# A helical minibinder against a DnaA C-terminal domain

## The starting design and how it sits

We begin with an 88-residue helical minibinder. Its target comes from a chromosomal replication initiator DnaA C-terminal domain-containing protein of an Ignavibacteriota bacterium.

The target sequence: MGVEQILDNLLKVNNIDSMDKLHLDDRRRQTSDIRHLACYFLKRNVGLSESQISKLMKRDRSTIYSSIKRAEELIEYDKDFNRLFNKMKVIL

The starting binder: PSAALVYVLVFILAFPRYALEVLRRQVEALEAGSGGFAEDYRRELGERLSEDDRDFVENLARFSRDEVRRLLRALERHVEREERAAAQ

Backbone model:
């Protein structure tokens, strides 16, 4: 999928509910969740190895492995994280 | 999609209004001929960046001026559509 299609898909995503729940006071915690989910999609959708992700994100491989496992947990157990995951699936 | 785009998209979806502010600053910096918001931010603040703020800034810095403009335009339309829907 090309970049233009991905950006067009961004317009189709409804963010009304999720914006109300993303308070800046908790941004630091949710920012690490962003890294976890990004690593997940880099492995699953883009197809990068954990070694390649490690180099791109400038973190050791064990940290990348842990981030992907954390994303897998949060997708199942955290409603807000699951919603973000599903929005990314629509865009990609 | 590139690795930088995937990261930036997750950030945009999580913090659309904050991302809008950051993208606007990045475009302004690039149009002024600087190395962008990321370089200016580091130069002015030194070692105060959080690890996660650094990730977003570094991934955004991998985009050309035209790519950041395209991201900004798409995000502006997204936020405007959302605000219009919320007002109804």
């Amino acid at each position: 999928m090309g970049v233009e299609q991905i950006l067009d898909n961004l317009l189709k995503v409804n963010n009304i509910d999720s914006m109300d729940k993303l308070h800046l006071d908790d941004r630091r915690r949710q920012t690490s969740d962003i890294r976890h989910l990004a690593c997940y999609f880099l492995k699953r959708n883009v197809g990068l190895s954990e070694s390649q992700i490690s180099k791109l994100m400038k973190r050791d491989r064990s940290t990348i492995y842990s981030s992907i496992k954390r994303a897998e947990e949060l997708i199942e157990y955290d409603k807000d994280f699951n919603r973000l995951f599903n929005k990314m699936k629509v865009i990609l | 999609p590139s690795a930088a785009l995937v990261y930036v998209l997750v950030f945009i979806l999580a913090f659309p209004r904050y991302a809008l502010e950051v993208l606007r600053r990045q475009v302004e910096a690039l149009e002024a001929g600087s190395g962008g918001f990321a370089e200016d931010y580091r130069r002015e603040l030194g070692e105060r960046l959080s690890e996660d703020d650094r990730d977003f800034v570094e991934n955004l810095a991998r985009f050309s001026r035209d790519e950041v403009r395209r991201l900004l335009r798409a995000l502006e339309r997204h936020v405007e559509r959302e605000e219009r829907a919320a007002a109804q």

Every structure and binding outcome here is a computer prediction, untested at the bench.

The binder's helix 1 lies along a hydrophobic surface that includes the target's Ile34, Leu37, Ala38, Leu42 and Met88. Helix 4 offers acidic side chains to the target's Arg35, Lys58 and Arg59, and helix 5 runs along the target's first helix. A script chooses the mutations, and each mutant is built on the current lead and compared with it.

## The flanking helices

We change the binder's Asp52 to Glu and Ala74 to Val, and the predicted effect is positive. The longer acid keeps its salt bridge with the target's Arg35 and its contact with Thr31, while also reaching Ser32. On helix 5, alanine meets only the target's Leu7, whereas valine also touches Glu4 and Asp8. Either closer fit could account for the gain. This mutant becomes the current lead, and both mutations carry forward.

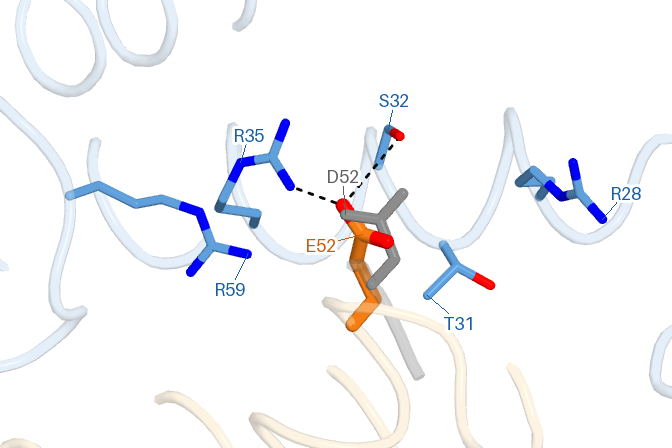
Binder Asp52 to Glu near the target's Thr31, Ser32 and Arg35, with the old side chain gray, the new one orange and target residues blue. Here and below, any dashes link polar atoms that lie close in one sampled model; the discussion ignores those that don't recur across predictions.

## Helix 1 and its neighbors

Next come Leu9 to Asn, Glu67 to Arg and Arg77 to Glu, for a large predicted loss. In the current lead, Leu9 nestles among the target's Leu7, Leu10 and Met88. The binder now shifts, and the polar asparagine lies against the target's Met88 and Ile91, hydrophobic partners that offer it little. The charge reversals on helix 5 give up a contact with the target's Val3 and a salt bridge with its Asp8. Any of these could contribute.

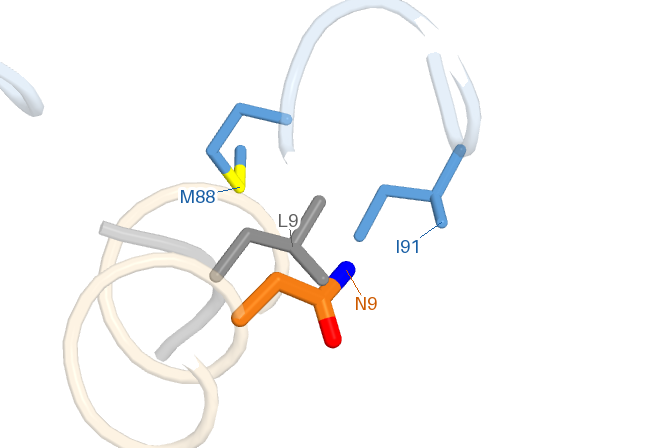
Binder Leu9 to Asn beside the target's Met88 and Ile91, with the old binder laid onto the new pose.

Changing Val10 to Leu and Phe63 to Met is predicted to weaken binding. The binder's new leucine trades the target's Ile34 for Ala38, Phe41 and Leu84, keeping Leu37 and Met88. Meanwhile, the loop residue at position 63 lets go of the target's Val3. That loss may outweigh the wider reach of leucine, but this pair cannot separate the two effects.

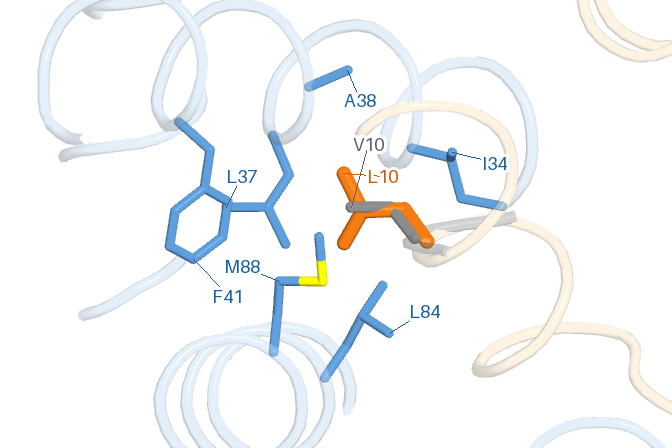
Binder Val10 to Leu among the target's Ile34, Leu37, Ala38, Phe41, Leu84 and Met88.

With Glu52 to Tyr and Phe63 to Leu, the binder is far less likely to bind, by the model. Tyrosine cannot replace the acid's salt bridge with the target's Arg35, and it loses Thr31 and Ser32 as well. Leucine at 63, like methionine, fails to hold the target's Val3. The binder's Glu51 and Arg70 also lose salt bridges, so the disruption appears to spread.

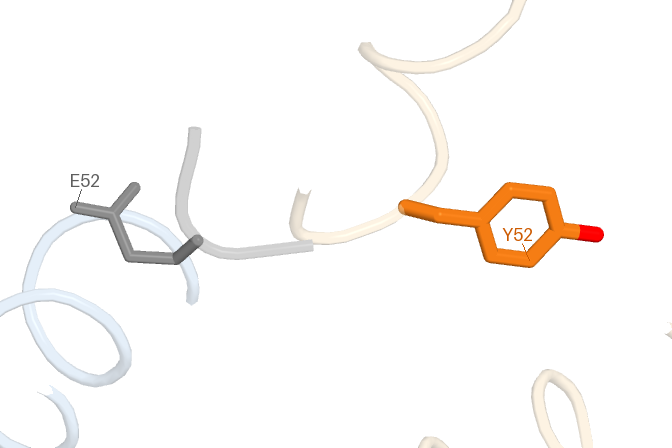
Binder Glu52 to Tyr, with the old binder laid onto the new pose and no target residue near enough to draw.

Now take Leu5 to Ile, Leu13 to Ser and His78 to Asp: the predicted effect is strongly negative. The binder's Leu13 spans the target's Leu10, Leu84, Lys87 and Met88, of which the small, polar serine retains only Lys87. Isoleucine at 5 loses the target's Val3 and Ile6. Aspartate at 78 gives up histidine's hydrogen bond to the target's Asp8, which it may instead repel. The whole binder moves, plausibly because both helices lose their grip.

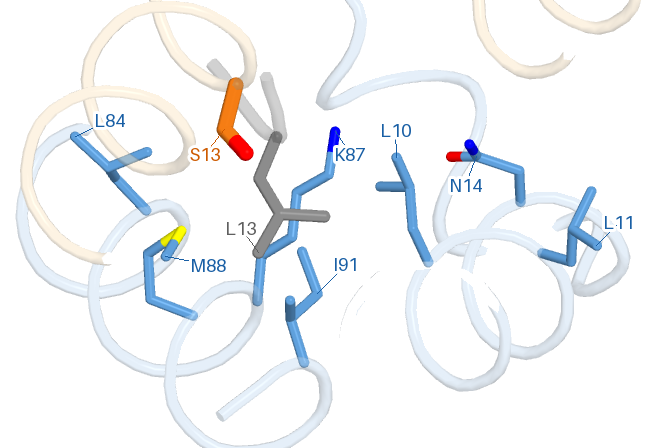
Binder Leu13 to Ser, with target residues including Leu10, Leu84, Lys87 and Met88.

The pair Ile12 to Pro and Leu71 to Phe brings a large predicted loss. In the current lead, both binder residues touch the target's Leu7, and Leu71 also meets Val3. The mutant cannot be placed reliably on the target, so we have no new contacts to read. Proline may disrupt helix 1 by removing a backbone hydrogen bond, and phenylalanine may crowd its site.

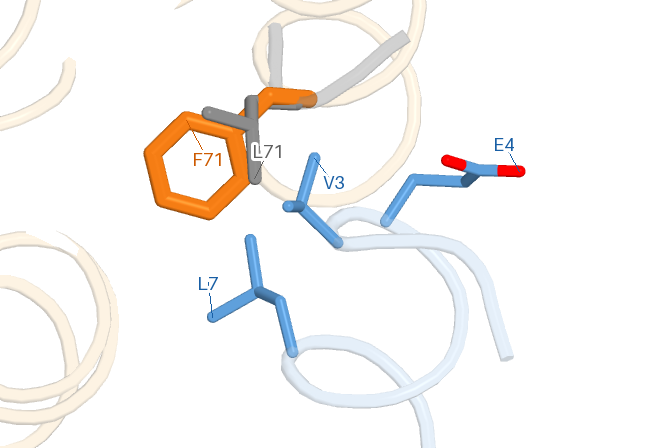
Binder Leu71 to Phe near the target's Val3, Glu4 and Leu7, with the mutant laid onto the earlier design's pose.

Together, Phe15 to Asn and Tyr18 to Ala are predicted to weaken binding sharply. Phe15, in the loop after the binder's helix 1, covers the target's Leu22, Arg27, Gln30, Thr31 and Ile34; asparagine merely grazes Arg27 and Gln30. Tyr18 has little target contact to lose, though it might support the binder's own fold. A salt bridge from the binder's Asp53 to the target's Arg27 also disappears. Removing both rings may leave this edge poorly supported.

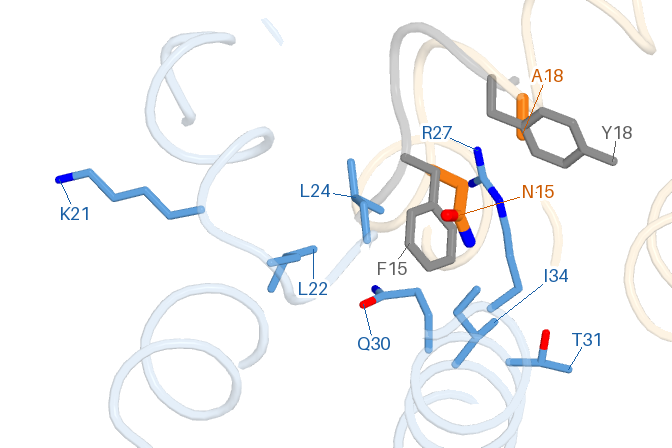
Binder Phe15 to Asn and Tyr18 to Ala, with target residues including Leu22, Arg27, Gln30 and Ile34.

For Ala3 to Gln, Leu5 to Phe and Arg54 to Glu, the result is a predicted loss. Glutamine presses against the target's Leu42, Leu48 and Leu56, which alanine only brushes, but it puts a polar group among hydrocarbons. Phenylalanine keeps the target's Val3 and loses Ile6. Binder position 54 has no lasting target contact in either form. The lesson may be that added contact needs matching chemistry.

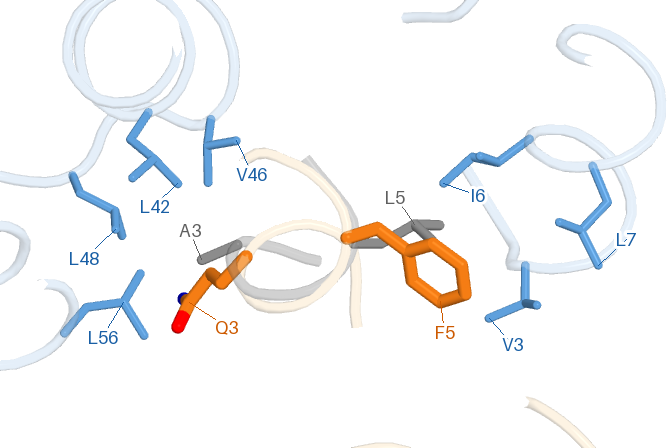
Binder Ala3 to Gln and Leu5 to Phe near the target's Val3, Ile6, Leu42, Leu48 and Leu56.

When we change Tyr7 to Phe, Leu9 to Phe and Glu51 to Lys, the mutant is less likely to bind, by the model. The ring at binder position 7 keeps the target's Ile34, Ala38 and Met57. The new ring at 9 exchanges the target's Leu10 for Ile6 and Ile91. Lys51 hydrogen-bonds to the backbone of the target's Met57, but places a positive charge beside Arg59, whose salt bridges with binder positions 51 and 55 both vanish. That charge mismatch is a reasonable suspect.

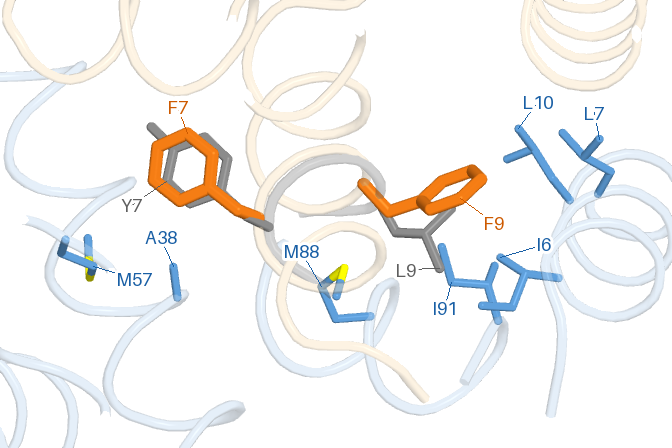
Binder Leu9 to Phe and Tyr7 to Phe, with target residues including Ile6, Leu7, Ala38, Met57 and Met88.

## The rim of the interface

Pairing Phe15 to Asn with Val74 to His has a negative predicted effect. Again asparagine abandons the patch beneath the ring, just skimming the target's Gln30. Histidine at 74 keeps the target's Leu7, reaches Leu11 and hydrogen-bonds to Asp8, but loses Glu4. Both mutants carrying Asn15 fall behind, although neither tests it alone.

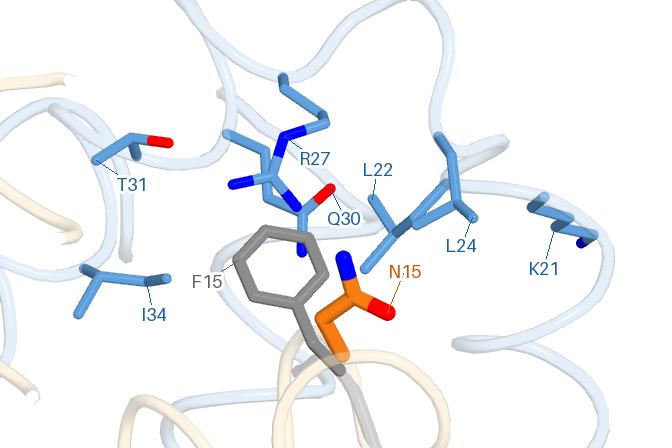
Binder Phe15 to Asn, with target residues including Leu22, Arg27, Gln30, Thr31 and Ile34.

On helix 5, Leu75 to Tyr and His78 to Asp are predicted to weaken binding. Binder position 75 is at the margin both before and after. Aspartate again forfeits the hydrogen bond to the target's Asp8, and histidine's firm contact with Leu11 and Lys12 gives way to glancing contact with Leu11, Asn14 and Asn15. The binder shifts once more, suggesting that His78 helps position this helix.

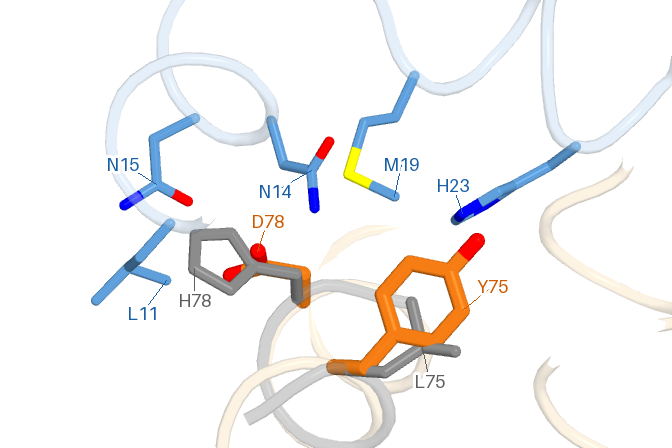
Binder His78 to Asp and Leu75 to Tyr near the target's Leu11, Asn14 and Asn15, with the old binder laid onto the new pose.

Phe11 to Tyr with Arg62 to Lys leaves predicted binding essentially unchanged. Tyrosine keeps the ring against the target's Ile34 and adds a hydrogen bond to Arg27. Lysine drops the hydrogen bond that arginine makes to the backbone of the target's Leu56. These effects may cancel, or both may be small. The current lead stays.

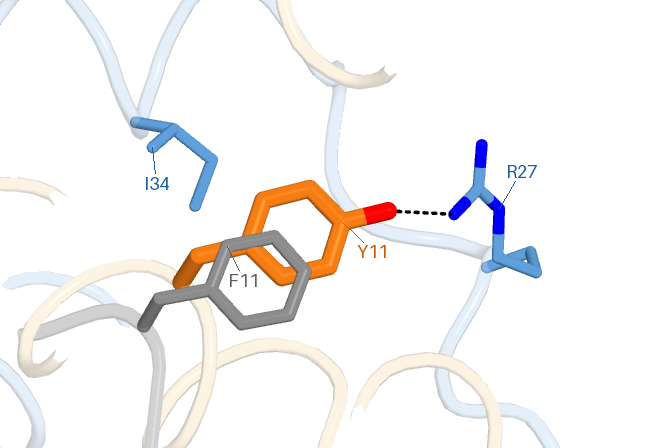
Binder Phe11 to Tyr beside the target's Arg27 and Ile34.

For Tyr18 to Phe, Arg62 to Gln and Val79 to Gln, the predicted effect is about neutral. Either ring at binder position 18 only skims the target's Arg27. Gln79 meets the target's Met19, where valine had brushed Ile16. The hydrogen bond from binder position 62 to the target's Leu56 goes again, suggesting that it is dispensable. We keep the current lead.

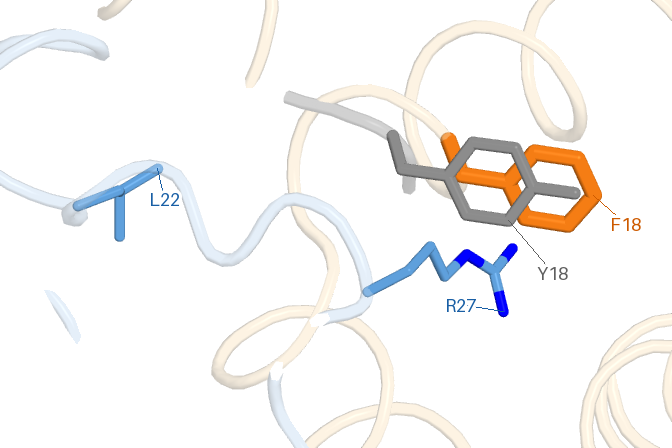
Binder Tyr18 to Phe near the target's Leu22 and Arg27.

## The hydrophobic center and its surroundings

Combining Val10 to Leu, Phe15 to Lys and Gln26 to Arg is predicted to strengthen binding. Leucine again extends across the target's Leu37, Ala38, Phe41, Leu84 and Met88. Lys15 gives up the ring's broad contact and only brushes the target's Ile34, while binder position 26 makes no lasting target contact either way. Elsewhere, the binder's Glu52 gains hydrogen bonds to the backbone of the target's Asp33 and Ile34, and its Ala3 settles against the target's Leu42.

Better filling at position 10 may help, but the same leucine appeared earlier in a predicted loss, so we cannot credit it alone. We also learn that a ring at 15 is not essential, although the contacts do not explain why the lysine mutant fares better than the asparagine ones. All three mutations carry forward into the current lead.

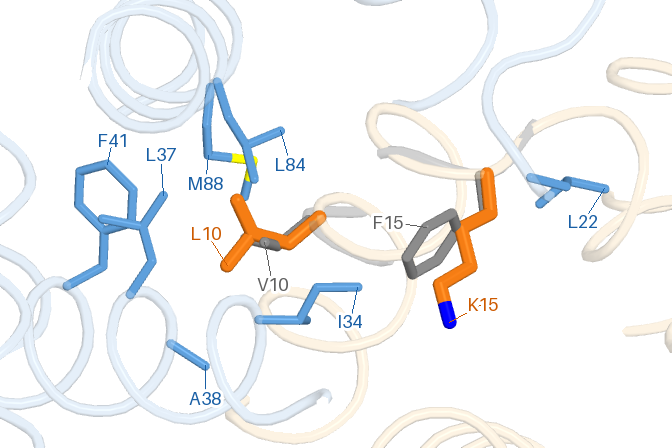
Binder Val10 to Leu and Phe15 to Lys, with target residues including Leu22, Ile34, Leu37, Phe41 and Met88.

From there, Leu10 to Ala and His78 to Tyr give a predicted loss. Alanine still touches the target's Leu37 and Ala38 but falls short of Phe41, Leu84 and Met88. Tyrosine meets the target's Leu10 in place of Leu11 and Lys12, and the hydrogen bond to Asp8 is gone. The binder shifts, as in every mutant that replaces His78. An underfilled center and a loosened helix 5 could both matter.

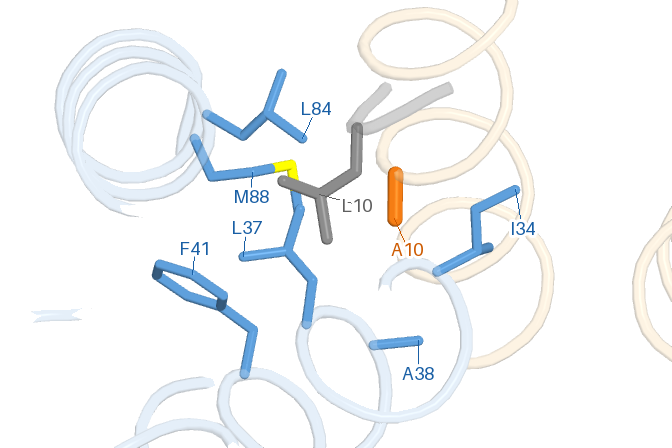
Binder Leu10 to Ala among the target's Ile34, Leu37, Ala38, Phe41, Leu84 and Met88.

With Leu9 to Phe and Leu71 to Tyr, the predicted effect is strongly negative. Phenylalanine keeps the target's Leu7 and Met88 and reaches Val3 and Ile91, but loses Leu10. Tyrosine leaves the target's Val3 and Leu7 for the charged Glu4. Farther away, the binder's Ala3 and Tyr7 lose hydrophobic contacts. The rings may be too bulky to let the helices sit properly, which would fit the earlier aromatic mutants at both positions.

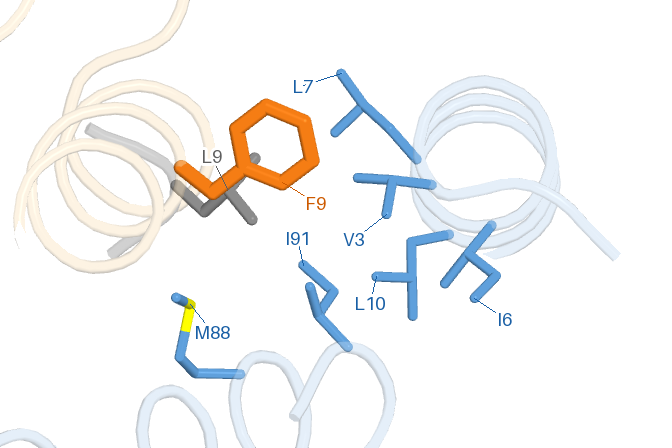
Binder Leu9 to Phe near the target's Val3, Ile6, Leu7, Leu10, Met88 and Ile91.

## What this target asks of a binder

The best design overall carries Val10 to Leu, Phe15 to Lys, Gln26 to Arg, Asp52 to Glu and Ala74 to Val. By the model, it is far more likely to bind than the starting design, and its interface is predicted with confidence.

The final binder: PSAALVYVLLFILAKPRYALEVLRRRVEALEAGSGGFAEDYRRELGERLSEEDRDFVENLARFSRDEVRRLLRVLERHVEREERAAAQ

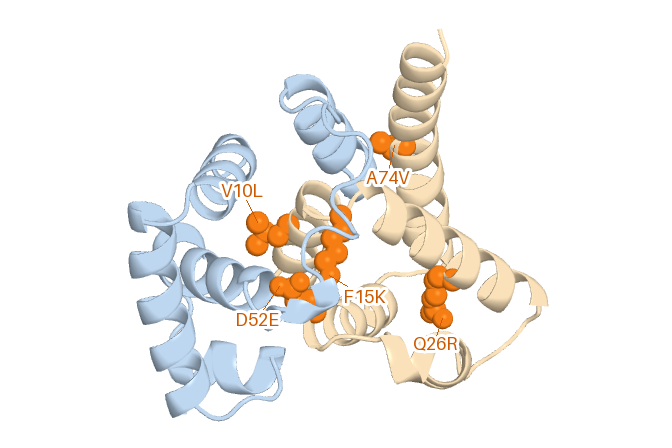
The final complex, with the target pale blue, the binder pale orange and the side chains that differ from the start shown as orange spheres.

Because the mutations come in groups, our preferences for single positions are inferences. The predictions favor a hydrophobic helix 1, with leucines at binder positions 9, 10 and 13 covering the target's surface around Leu10, Phe41, Leu84 and Met88. Around them, the binder keeps a small Ala3, aliphatic Leu5, Val6 and Ile12, and rings at 7 and 11 against the target's Ile34.

On helix 4, they favor acids at binder positions 51, 52 and 55, facing the target's Arg35, Arg59 and nearby backbone. On helix 5, they favor Leu71 and Val74 against the target's Leu7, with Arg70 pairing with the target's Glu4, and Arg77 and His78 with its Asp8. Binder position 62 appears tolerant, and 15 can do without a ring.

The predictions argue against polar or undersized residues in the hydrophobic center, proline within helix 1, aromatic bulk at 9 or 71, replacing Phe63 or His78, and reversing the charges that complement the target.